The target was the iron donor protein CyaY from Bryobacterales, a member of the frataxin family. Its binding site was a strongly acidic patch of loops and adjoining helix and strand ends.

Target sequence: MLTDQEFQQRVDQTLETVFAKLAGASDDYDFDVDMNNGALTVEFEEPRERFVVSPNSPVKQIWVSAHVQSYKFDWKPEADAFVLPDSGQTLEDLMVSAIQKRIPDFHL

Starting antibody Fv: VH: EVQLVESGGGLVQPGRSLRLSCAASGFTTSLRQMNWVRQAPGKGLEWVSGINGDSTRISYADSVQGRFTISRDNGKNSLYLQMNSLRAEDTALYFCAKGYLIGKPNIYFSVWGQGTMVTVSS VL: QSELTQPRSVSGSPGQSVTISCTGSSSNIGAGAVVHWYQQHPGKAPKLLISGDDKRASGVPDRFSGSKSGNTASLTISGLQAEDEADYYCQSWDSSSNAYVFGTGTDVTVL

All structures and outcomes described here are computed predictions that have not been checked by measurement. Binder residues carry H: or L: for the heavy or light chain, target residues have no prefix, and numbering runs sequentially along each chain.

In the starting design, CDR-H1 hydrogen-bonded to D32 and E45, while CDR-H3 lay along D28 to D30, pairing backbone with backbone. H:R32, H:R57 and H:K98 formed salt bridges with the site's aspartates. Each variant was built on, and compared with, the best design so far, called the incumbent.

## Variant 1: H:T28P and H:L101Y

Together, H:T28P and H:L101Y were predicted to make the Fv bind worse. In CDR-H1, H:T28 had hydrogen-bonded to E45 and rested against R48. In CDR-H3, H:L101 had covered D28, Y29 and D30. Proline lacks threonine's hydroxyl and backbone NH, and tyrosine needs more room than leucine, so either could have been responsible. The variant could not be placed reliably and was dropped.

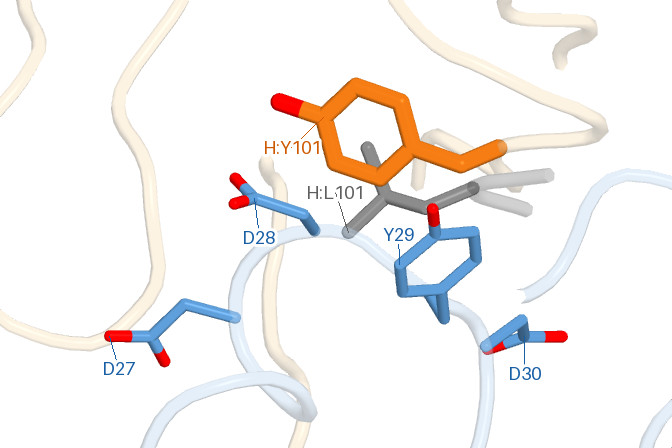
H:L101Y beside D27, D28, Y29 and D30, with the old side chain gray, the new one orange and target residues blue. Here and below, any dashes link polar atoms that lie close in one sampled model; some don't hold up in repeat predictions, and the text doesn't count them.

## Variant 2: H:G99K and H:K104R

With H:G99K and H:K104R, predicted binding decreased. In the incumbent's CDR-H3, H:G99 only grazed D30 and H:K104 leaned on D28. The variant's contacts were uncertain, but extra positive charge was evidently not enough, even on this acidic surface.

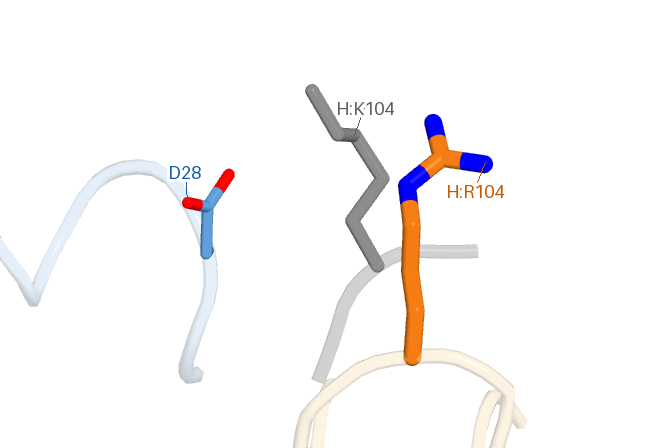
H:K104R near D28, with the variant laid onto the incumbent's pose.

## Variant 3: H:Y100H

The H:Y100H substitution seemed to hurt modelled binding. The CDR-H3 tyrosine had lain against D30, E45 and E46. Histidine's smaller ring may have covered these loop residues less well, although no dependable pose emerged to show it. Tyrosine stayed.

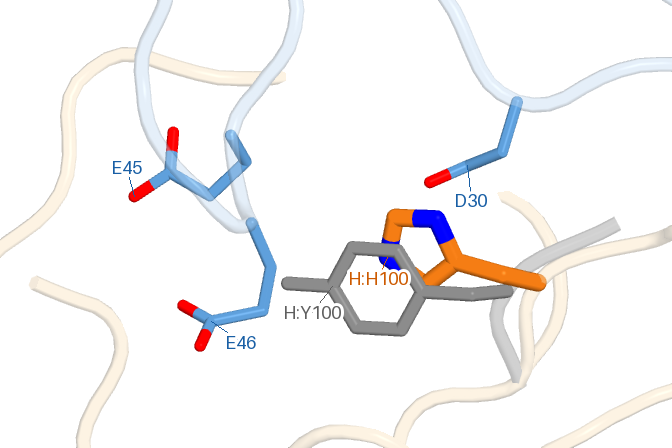
H:Y100H near D30, E45 and E46, overlaid on the incumbent's pose.

## Variant 4: H:R32K

For H:R32K, the model gave greatly improved binding, and this variant became the incumbent. The CDR-H1 lysine kept arginine's hydrogen bonds to the backbone of S26 and F31 and its salt bridge with D32, but gave up the bridge to D30 and the packing against S26 and D30. Elsewhere, framework residue H:V2 came to rest on E45, and the H:G26 backbone gained a hydrogen bond to R48. The slimmer cation may have let neighbouring parts of the heavy chain settle closer.

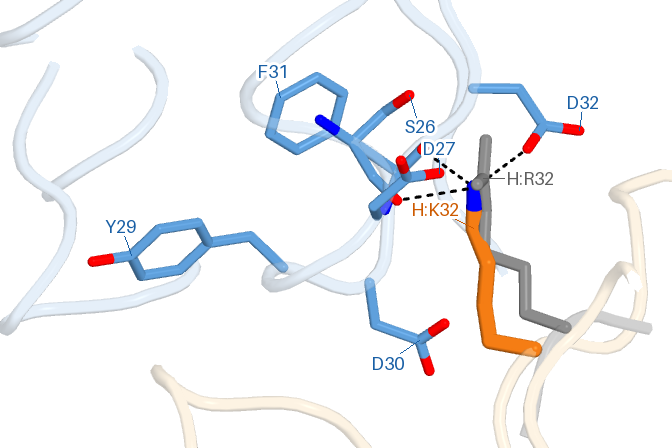
H:R32K among S26, D27, Y29, D30, F31 and D32.

## Variant 5: H:G99I

H:G99I was predicted to make the Fv bind far worse. Glycine had only brushed D30, and the variant had no trustworthy pose. Since lysine here had also been part of a losing variant, CDR-H3 probably needed glycine's small size or backbone freedom.

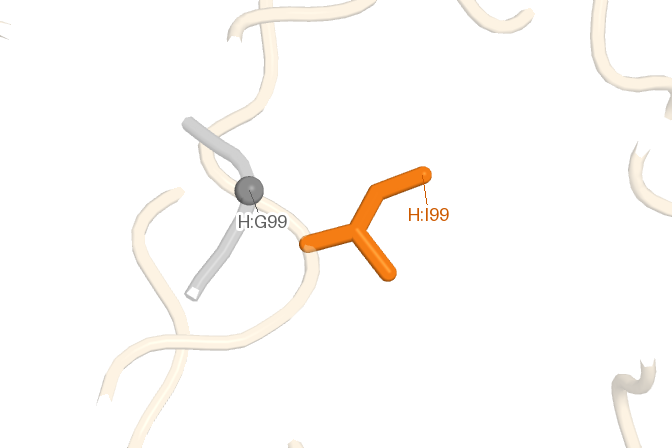
H:G99I overlaid on the incumbent's pose, with no target residue close enough to draw.

## Variant 6: H:K104L and L:W93Y

Computed binding increased with H:K104L and L:W93Y, and both were carried forward. H:L104 lay against D28 as lysine had, and added a backbone-to-backbone hydrogen bond with it, suggesting that a charge was unnecessary there. In CDR-L3, neither L:W93 nor L:Y93 touched the target consistently. The substitutions' separate contributions remained unknown.

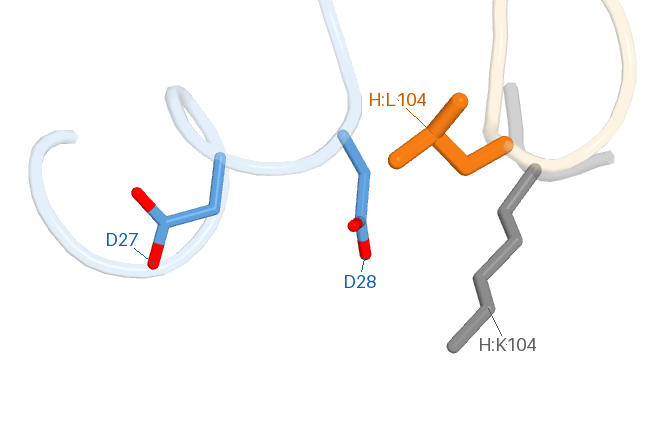
H:K104L beside D27 and D28.

## Variant 7: H:K98N

The H:K98N change appeared to hurt predicted binding badly. In the incumbent, this CDR-H3 lysine formed salt bridges with D30 and E46, linking separate target loops. Asparagine is neutral and shorter, so it presumably could not do the same. The variant could not be positioned with confidence, and lysine was retained.

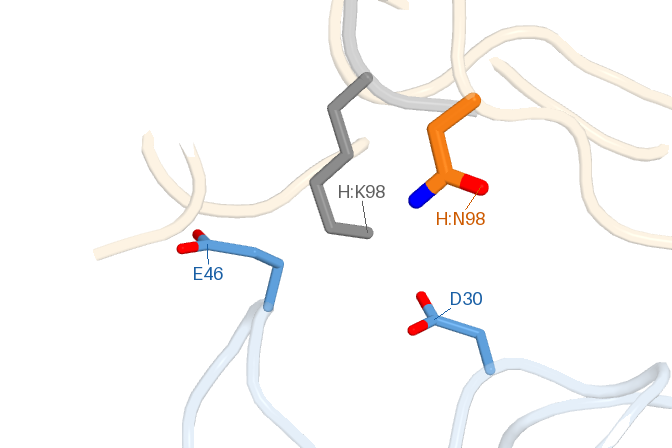
H:K98N with D30 and E46.

## Variant 8: H:G53K

The model returned improved binding for H:G53K, which joined the incumbent. Neither glycine nor lysine at this CDR-H2 position made lasting contact with the target, although H:F27 newly packed against E45. Long-range attraction to the acidic site was a possible cause, but local contacts did not explain the gain.

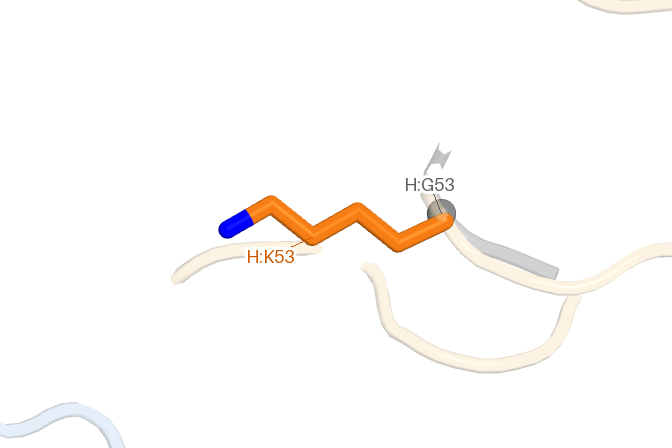
H:G53K, with no target residue near enough to show.

## Variant 9: H:I102Q

H:I102Q made the Fv bind far worse in the prediction. The CDR-H3 isoleucine had packed against the target's I103, a hydrophobic spot in a largely charged site. Glutamine only skimmed D28, Y29, I103 and D105, so the polar amide likely sacrificed that packing without a firm replacement.

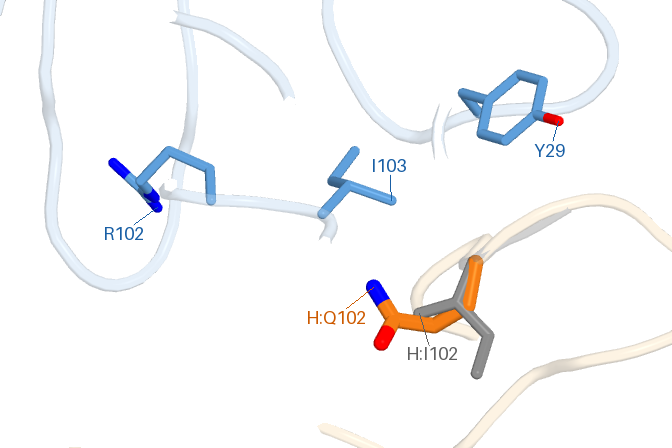
H:I102Q near the target's Y29, R102 and I103.

## Variant 10: H:P105G

Predicted binding fell with H:P105G. Neither residue held a steady contact with the target, but H:L104 lost its packing and backbone hydrogen bond with D28, and H:K32 lost the packing against D30 that it had by then acquired. Proline's rigidity probably held CDR-H3 in a shape that flexible glycine did not maintain.

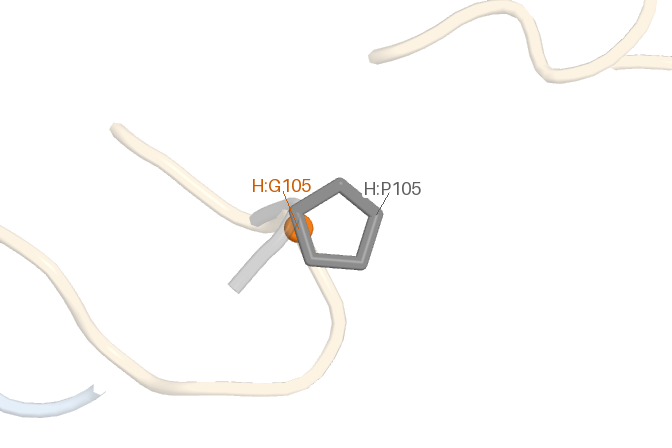
H:P105G, with no target residue within drawing range.

## Variant 11: H:T29S and L:Y93F

Combining H:T29S with L:Y93F seemed to hurt computed binding. Serine preserved the hydrogen bonds to E45 but lost threonine's packing against D32, E43, F44 and E45, while H:K98 gained packing on E46. The missing methyl group was a plausible cause. L:F93, like the tyrosine before it, had no stable target contact, but an indirect effect could not be excluded.

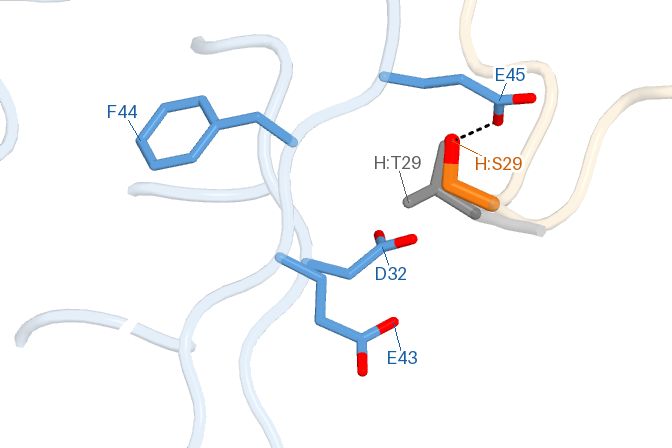
H:T29S against D32, E43, F44 and E45.

## Variant 12: H:L101I and H:L104I

For H:L101I with H:L104I, the model indicated impaired binding. H:I101 kept its backbone pairing with D30 and added a hydrogen bond to it, but packed only against D28 and Y29. H:I104 reproduced leucine's contacts with D28, and H:K32 gained contact with S26. Branching nearer the backbone may have fitted this stretch less well, though neither substitution was tested alone.

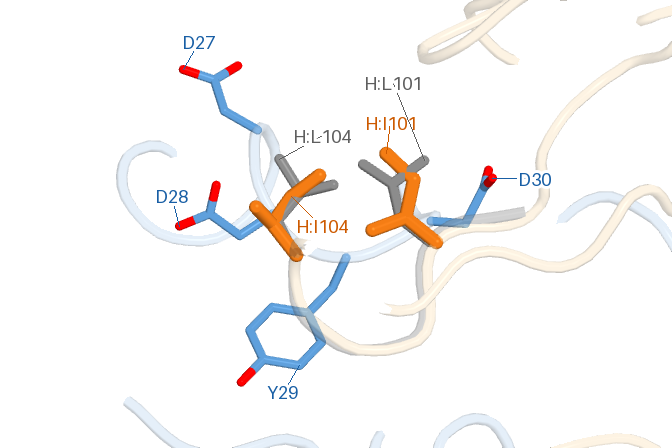
H:L101I and H:L104I along D27, D28, Y29 and D30.

## Variant 13: H:K98R

H:K98R was predicted to make the Fv bind less well. Arginine retained the salt bridges with D30 and E46 and also pressed against E46, while H:Y100 lost its own packing there. The bulkier group may have crowded out the tyrosine. Taken with the asparagine result, this suggested that both charge and size mattered.

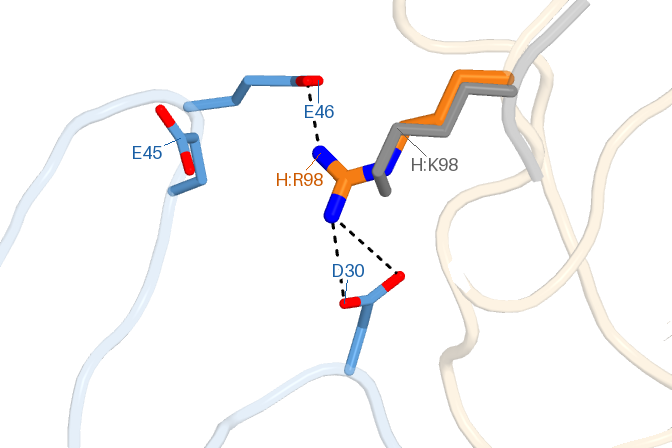
H:K98R beside D30, E45 and E46.

## Variant 14: H:G26Q

Modelled binding decreased with H:G26Q. The backbone hydrogen bond to R48 disappeared, and E45 lost its packing with H:V2 and H:F27 and its bond to the H:T28 backbone. Glycine may have permitted a bend at the start of CDR-H1 that glutamine disfavored.

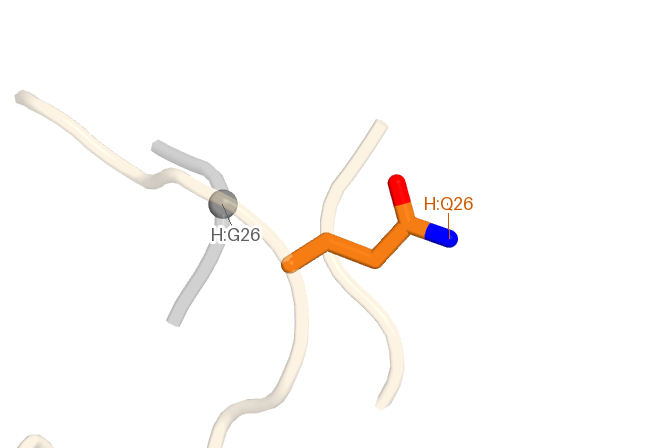
H:G26Q, with no target residue close enough to appear.

## The final design and what the target favored

The best design was variant 8, carrying H:R32K, H:G53K, H:K104L and L:W93Y. It was predicted to bind far better than the start, with a confidently modelled interface.

Final sequence: VH: EVQLVESGGGLVQPGRSLRLSCAASGFTTSLKQMNWVRQAPGKGLEWVSGINKDSTRISYADSVQGRFTISRDNGKNSLYLQMNSLRAEDTALYFCAKGYLIGLPNIYFSVWGQGTMVTVSS VL: QSELTQPRSVSGSPGQSVTISCTGSSSNIGAGAVVHWYQQHPGKAPKLLISGDDKRASGVPDRFSGSKSGNTASLTISGLQAEDEADYYCQSYDSSSNAYVFGTGTDVTVL

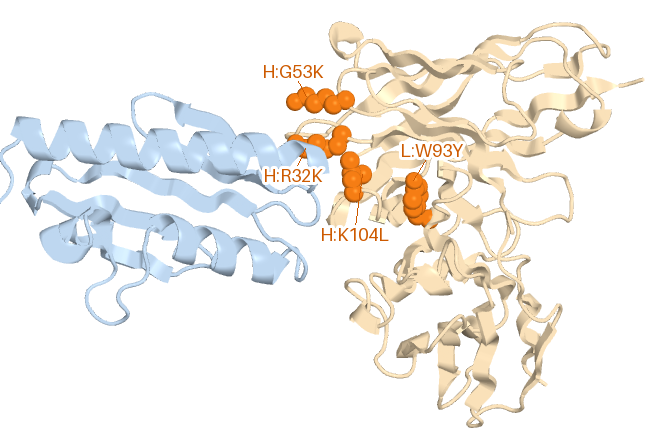
The final complex, with the target pale blue, the binder pale orange and side chains that differ from the start as orange spheres.

The predictions favored an interface carried by CDR-H1 and CDR-H3. Lysine was preferred to arginine both at H:K32, facing D32, and at H:K98, between D30 and E46. It also helped at H:K53 without steady contact. Around these charges, the best design used H:T28 and H:T29 to hydrogen-bond to E45, aromatic H:Y100 to cover D30 and E46, and hydrophobic H:I102 to meet I103. The leucines H:L101 and H:L104 lined the D28 to D30 stretch, although the evidence for them and for the threonines came only from paired substitutions.

The predictions argued against neutralizing H:K98, shrinking the ring of H:Y100 or making H:I102 polar. They also favored leaving H:G26, H:G99 and H:P105 alone, probably because these residues shaped the loops that presented the other contacts.